# Refining a nanobody against an S4 domain protein

The target is an RNA-binding S4 domain-containing protein from Hyphomicrobiales, and the binder is a nanobody. None of these binders was made or tested; all structures and binding effects are predictions.

Target sequence: MPGTAPPPAGPEPARQRLDKWLWFTRVVKTRSLAARLVTEGHVRVNSVRVETAAKAVKPGDVVTVALERHVRVLKVLSSGERRGPAPEARTLYEDLAPRPAATPGDDAGEGPDDEAEADGTED

Starting design: QVQLQESGGGLVQAGGSLRLSCAASGSIASAISVGWYRQAPGKQRELVAAIYSSGITEYANSVKGRFTISRDNAANTVYLQMNSLKPEDTAVYYCNVLRFRGGGYIPEYWGQGTQVTVSS

Numbering runs sequentially along each chain, with no antibody scheme. Residues belong to the binder unless identified as the target's.

In the starting design, CDR3 lies along the target's Ala66 to Val71 segment. Phe100 rests against it, Ile106 touches target Ala66, and Gly103 and Gly104 form backbone hydrogen bonds with target Glu68 and Leu67. Leu98 and Glu108 meet target Arg44, the latter through a salt bridge.

In CDR2, Tyr52, Ser54 and Ile56 gather around target Leu96, while Glu58 pairs with target Lys75. Ile32 of CDR1 touches target Val71, and framework Tyr37 hydrogen-bonds to target Ser47. Each trial mutates the running best, initially this design.

## Trial 1: F100T/R101W

With F100T/R101W, the binder is predicted to hold the target about as tightly as before. The small Thr100 loses the phenylalanine's contacts, but Trp101, replacing an unengaged arginine, lies against target Glu68, Arg69 and His70. One ring plausibly compensates for the loss of its neighbor. The starting design stays.

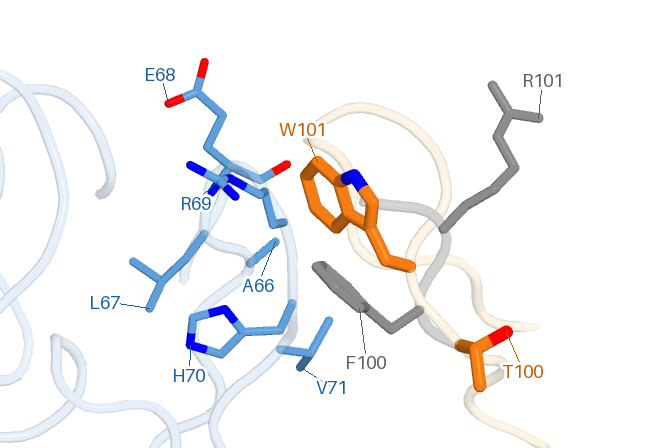
F100T/R101W near target Ala66 to Val71, with the old binder laid onto the new pose, old side chains gray, new ones orange and target residues blue. Each close-up shows one of several predicted models, with close polar atoms joined by dashes; the text goes by what most predictions agree on, which may be fewer bonds.

## Trial 2: I32P/Y52G

I32P/Y52G is expected to make a far looser binder and is discarded. The variant cannot be placed reliably, so its contacts are unknown. Ile32 covers target Val71 in the running best, and Tyr52 covers target Val73 and Leu96. Losing this hydrophobic cover may be responsible, as may changes in loop shape.

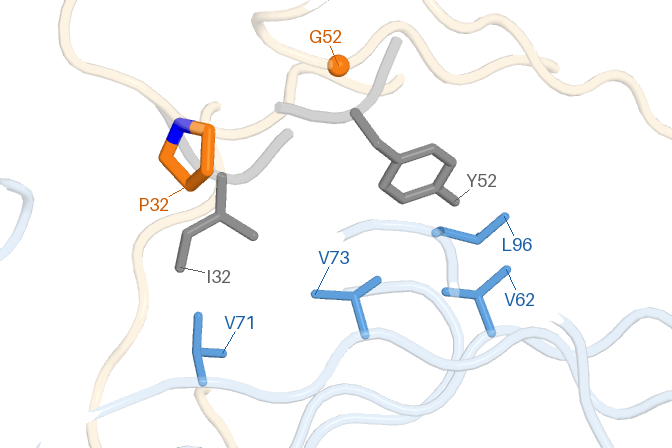
I32P/Y52G laid onto the earlier pose, near target Val71, Val73 and Leu96.

## Trial 3: I56T/R101G

Against the running best, I56T/R101G roughly ties on predicted binding. Threonine touches target Leu96 as isoleucine does, and position 101 has no lasting contact either way. Neither original side chain seems essential, but neither mutation is kept.

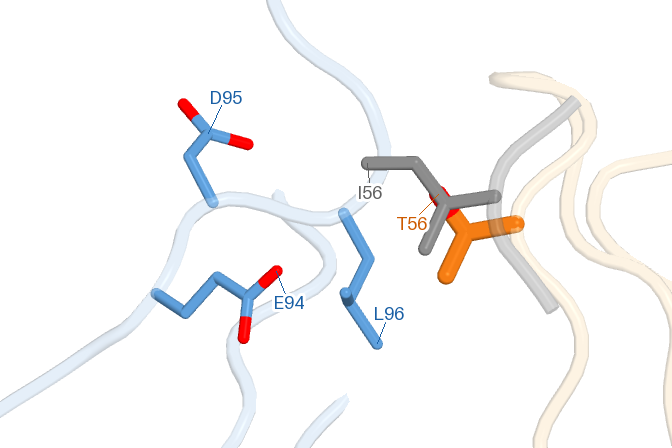
I56T beside target Glu94, Asp95 and Leu96.

## Trial 4: F100Y/P107A

The F100Y/P107A variant binds better in the prediction and becomes the running best. Tyr100 preserves the ring's contacts with target Ala66, Arg69, His70 and Val71, and adds hydrogen bonds to the target backbone from Leu67 to His70. A hydroxyl suits such a loop because it can both donate and accept hydrogen bonds.

The binder also shifts, and Ser54 engages target Leu96 more closely. Position 107 has no steady contact, so tyrosine is the likelier cause, although removing proline may contribute.

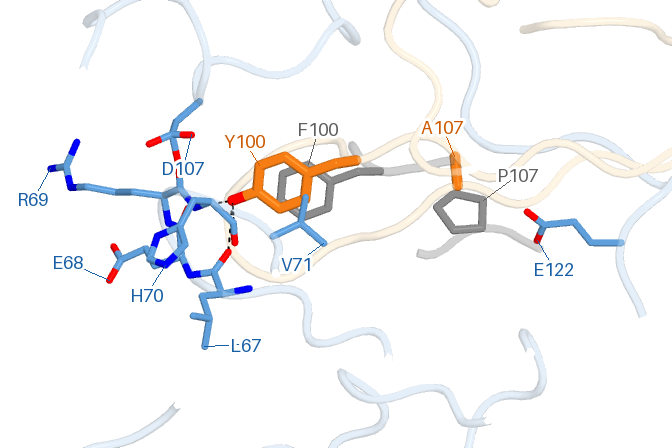
F100Y/P107A with target Leu67 to Val71.

## Trial 5: R99P/G104E

For R99P/G104E, predicted binding is down, and both are dropped. Glu104 keeps the backbone bond to target His42 but loses the one to target Leu67. As the binder shifts, Tyr100 loses its bonds to target Leu67 and Glu68. Position 99 makes no steady contact, but adding proline and removing glycine both restrict the backbone, so either could distort CDR3.

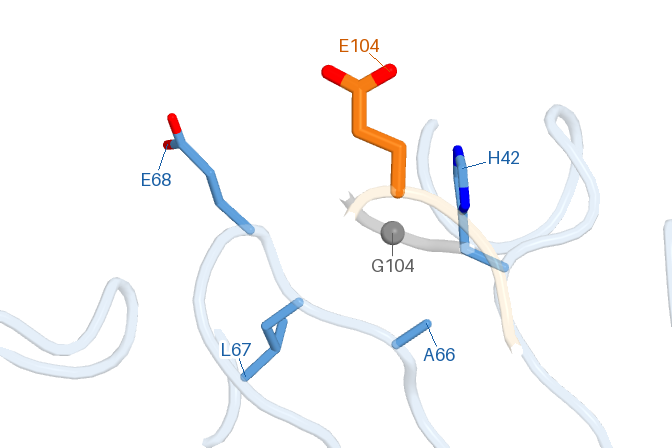
G104E near target His42, Leu67 and Glu68.

## Trial 6: Y52F/S53Y

With Y52F/S53Y, the modelled binder appears to bind about as tightly. Tyr53 reaches target Val71 and hydrogen-bonds to the backbone of target Ala97, a residue serine only grazes. In the shifted pose, however, position 52 loses target Val62, and Ser54 loses part of its hold on target Leu96. Gains and losses seem to cancel, and the running best stands.

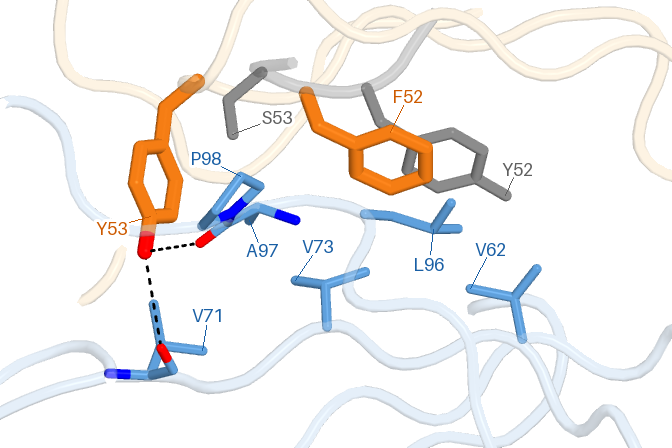
Y52F/S53Y among target Val62, Val71, Val73, Leu96 and Ala97.

## Trial 7: Y100L/G103K

Y100L/G103K is predicted to make a looser binder and is set aside. Leu100 touches only target His70 and has no hydroxyl to offer the loop. Lys103 loses glycine's backbone bond to target Glu68 and forms no salt bridge with it, despite the opposite charge. Either loss could matter.

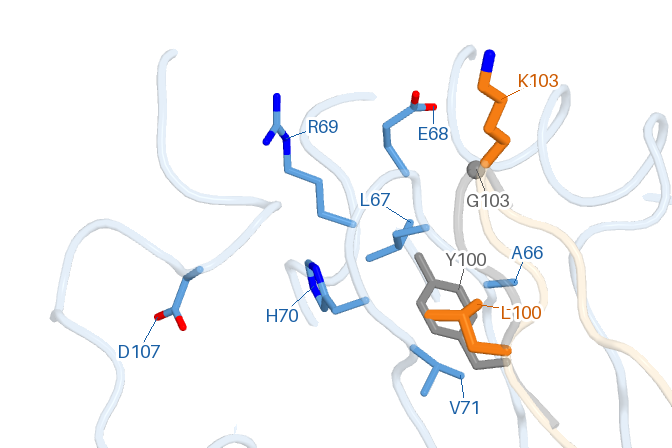
Y100L/G103K along target Ala66 to Val71.

## Trial 8: E58D/R99P

Against the running best, E58D/R99P loses on computed binding and is not retained. The shorter Asp58 keeps the salt bridge to target Lys75 but no longer lies against it. The binder shifts, and Tyr52 and Ser54 lose contacts with target Val62 and Leu96, respectively. R99P also features in trial 5, so the proline may share the blame.

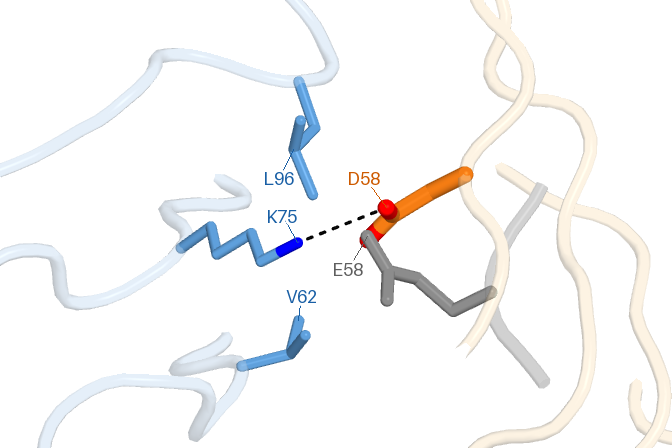
E58D near target Val62, Lys75 and Leu96.

## Trial 9: L98D/Y100W

The L98D/Y100W variant is expected to bind worse and is dropped. Asp98 gives up leucine's contact with target Arg44 without pairing with its charge. Trp100 still covers target Arg69, His70 and Val71 but lacks tyrosine's hydrogen bonds, and Gly104 loses its bond to target Leu67. The larger ring may fit poorly, although its effect is not isolated.

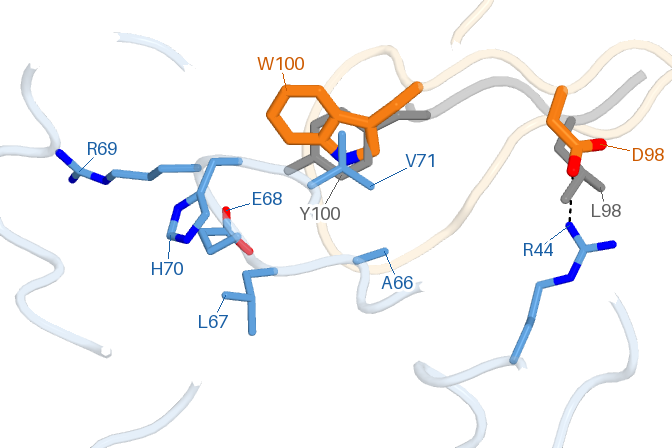
L98D/Y100W with target Arg44 and Ala66 to Val71.

## Trial 10: E58Y/R99F

For E58Y/R99F, predicted binding is up, and both mutations enter the running best. Tyr58 gives up the salt bridge but still lies against target Lys75, now also touching target Val62 and hydrogen-bonding to the backbone of target Gly60. A ring may suit the valine and the lysine's hydrocarbon stem, outweighing contacts lost at Ser54 and Leu98. Phe99 has no lasting target contact, but could help indirectly.

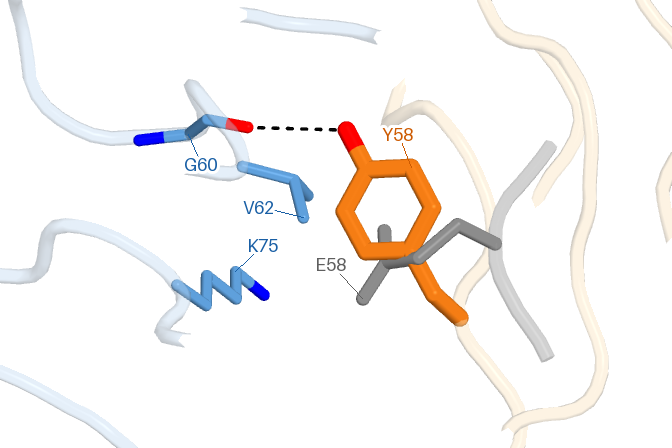
E58Y beside target Gly60, Val62 and Lys75.

## Trial 11: Y58H

With Y58H, the binder is predicted to bind about as tightly, so tyrosine stays. Histidine loses the bond to target Gly60 while still resting on target Val62 and Lys75. This single change suggests that ring packing matters more here than the hydrogen bond.

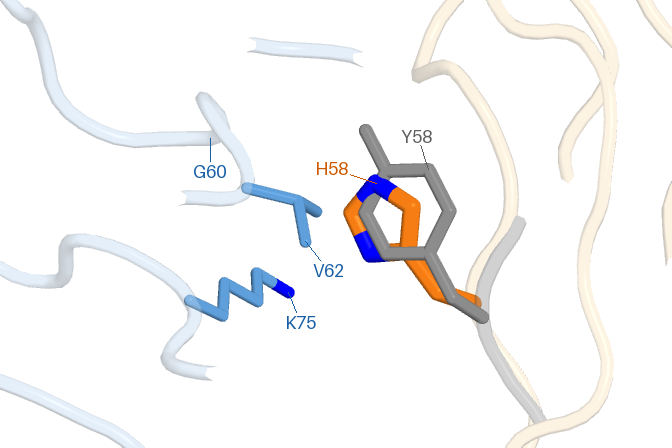
Y58H beside target Gly60, Val62 and Lys75.

## Trial 12: I56M/Y100G

I56M/Y100G makes a far looser binder in the prediction and is discarded. Gly100 only brushes target Val71, leaving none of tyrosine's packing or hydrogen bonds. Met56 touches target Pro98 instead of Leu96, and Tyr52 loses target Val62. The missing Tyr100 probably dominates, though methionine may add to the cost.

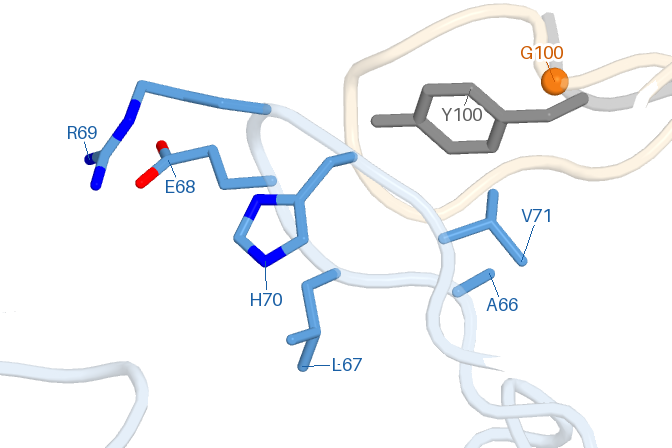
Y100G facing target Ala66 to Val71.

## Trial 13: Y100I

Against the running best, Y100I loses heavily on predicted binding and is rejected. No dependable pose emerges, but the loss traces to position 100 alone. Isoleucine is hydrophobic, yet short, branched and without a hydroxyl, so it presumably cannot reproduce tyrosine's fit against the target loop.

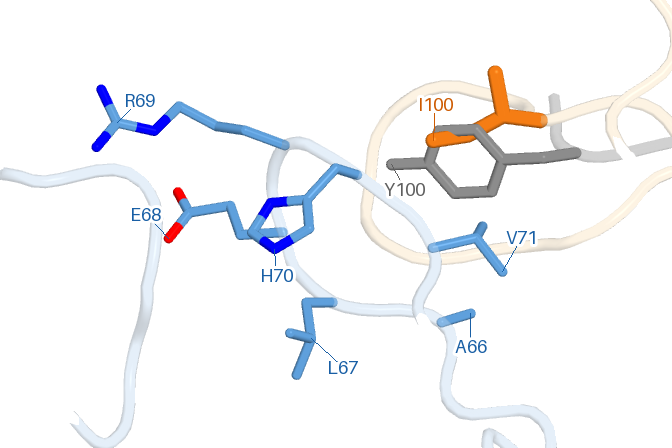
Y100I with target Ala66 to Val71.

## Trial 14: E108P

The E108P variant is predicted to bind far worse and is dropped. Its placement is too uncertain to read contacts from. Proline cannot form glutamate's salt bridge to target Arg44, and it also constrains the backbone near the end of CDR3. Lost charge, altered shape or both could explain the result.

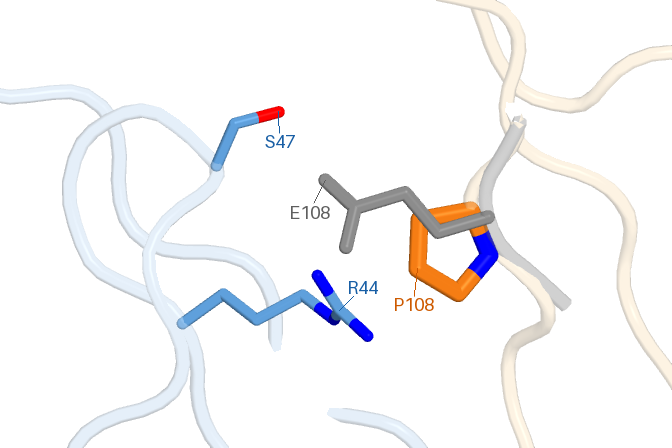
E108P laid onto the earlier pose, near target Arg44 and Ser47.

## Trial 15: I56G

For I56G, computed binding is up, giving a new running best. Glycine nearly abandons isoleucine's contact with target Leu96, but Ser54 regains its packing and backbone-to-backbone bond there. Framework Leu47 meets target Asn46, while Tyr37 loses its packing against target Ser47. Less bulk or greater backbone freedom may let CDR2 settle, so that trimming one residue helps its neighbors.

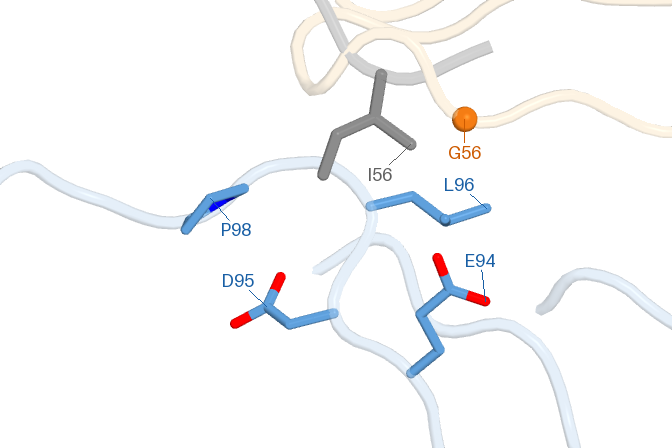
I56G near target Glu94, Asp95, Leu96 and Pro98.

## Trial 16: Y58R/E108D

With Y58R/E108D, the binder is expected to bind less tightly, and neither mutation is kept. Tyr58 by now rests on target Asn46 and Val62; arginine exchanges that packing for hydrogen bonds to target Asn46 and Gly60. Leu47 loses target Asn46, and Thr57 loses its backbone bond to target Lys75. Asp108 preserves the salt bridge to target Arg44, making position 58 the likelier cause.

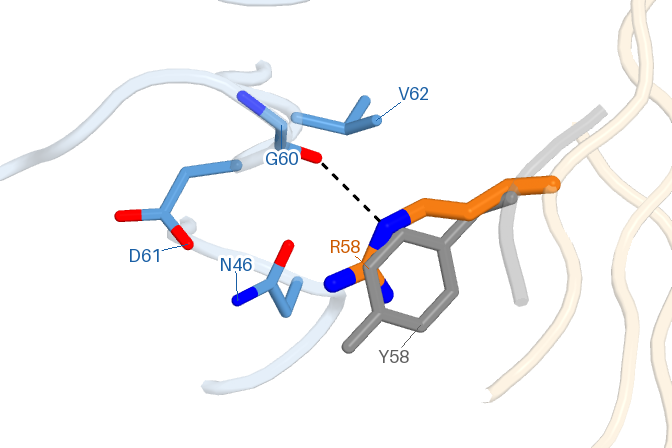
Y58R among target Asn46, Gly60, Asp61 and Val62.

## Trial 17: Y52W/S54W

Y52W/S54W is predicted to make a much looser binder and is rejected. Trp52 keeps target Val62 but leaves target Val73 and Leu96 for Asn46. Trp54 covers the vacated pair, without serine's hydrogen bonds to target Leu96. Thr57 and Tyr100 also lose bonds to target Lys75 and Arg69, respectively. Two bulky rings probably crowd this surface.

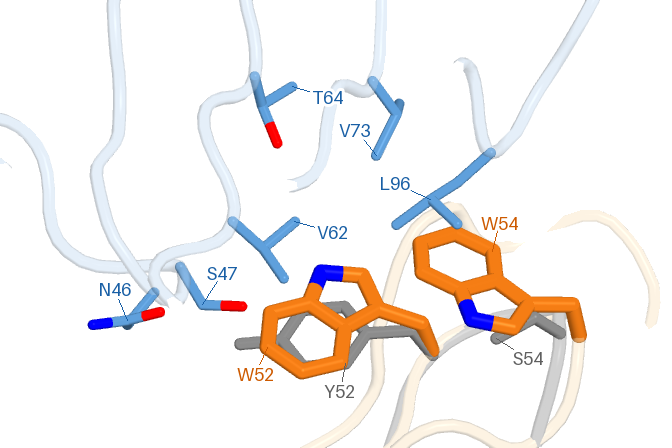
Y52W/S54W near target Asn46, Val62, Val73 and Leu96, with the old binder laid onto the new pose.

## Trial 18: L98I

Against the running best, L98I loses on predicted binding, so leucine stays. Both isomers touch target Arg44, and Tyr37 even gains a hydrogen bond to the backbone of target Ser47. The contacts do not explain this loss.

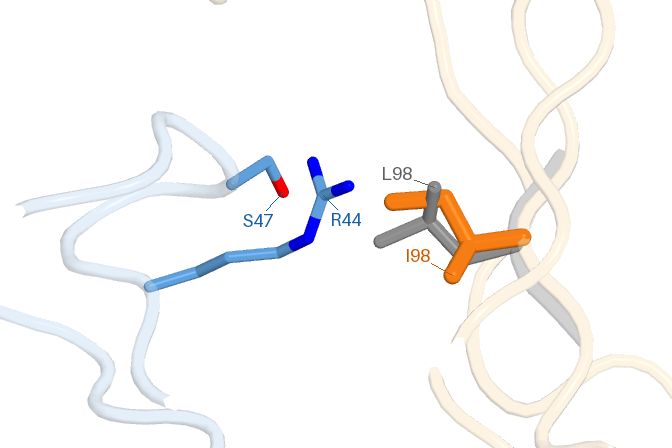
L98I beside target Arg44 and Ser47.

## The resulting design

The overall best is the design from trial 15, carrying I56G/E58Y/R99F/F100Y/P107A. It is predicted to bind far better than the start, and its interface is modelled with confidence.

Final sequence: QVQLQESGGGLVQAGGSLRLSCAASGSIASAISVGWYRQAPGKQRELVAAIYSSGGTYYANSVKGRFTISRDNAANTVYLQMNSLKPEDTAVYYCNVLFYRGGGYIAEYWGQGTQVTVSS

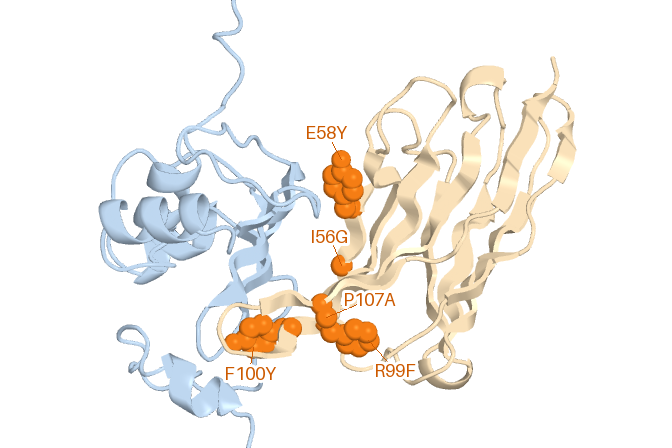
The final complex, with the target pale blue, the binder pale orange and side chains that differ from the start as orange spheres.

## What this target wants

The predictions most clearly favor tyrosine at position 100, where the ring rests against the target's Ala66 to Val71 segment and the residue hydrogen-bonds to its backbone. Around it, they favor Gly103 and Gly104 for backbone pairing, with leucine at 98 and an acidic residue at 108 facing target Arg44.

In CDR2, they favor a moderate-sized ring at 52 over target Val73 and Leu96, serine at 54 bonding to target Leu96, glycine at 56, and tyrosine or histidine at 58 against target Val62. Phe99 and Ala107 accompany predicted gains, but their own contributions are unknown.

The predictions disfavor isoleucine at 98 or 100 and proline at 108. With less certainty, because the mutations come in pairs, they also argue against leucine, glycine or tryptophan at 100, proline at 99, aspartate at 98, arginine or aspartate at 58, replacing Gly103 or Gly104, removing Ile32 and Tyr52 together, and filling both 52 and 54 with tryptophan.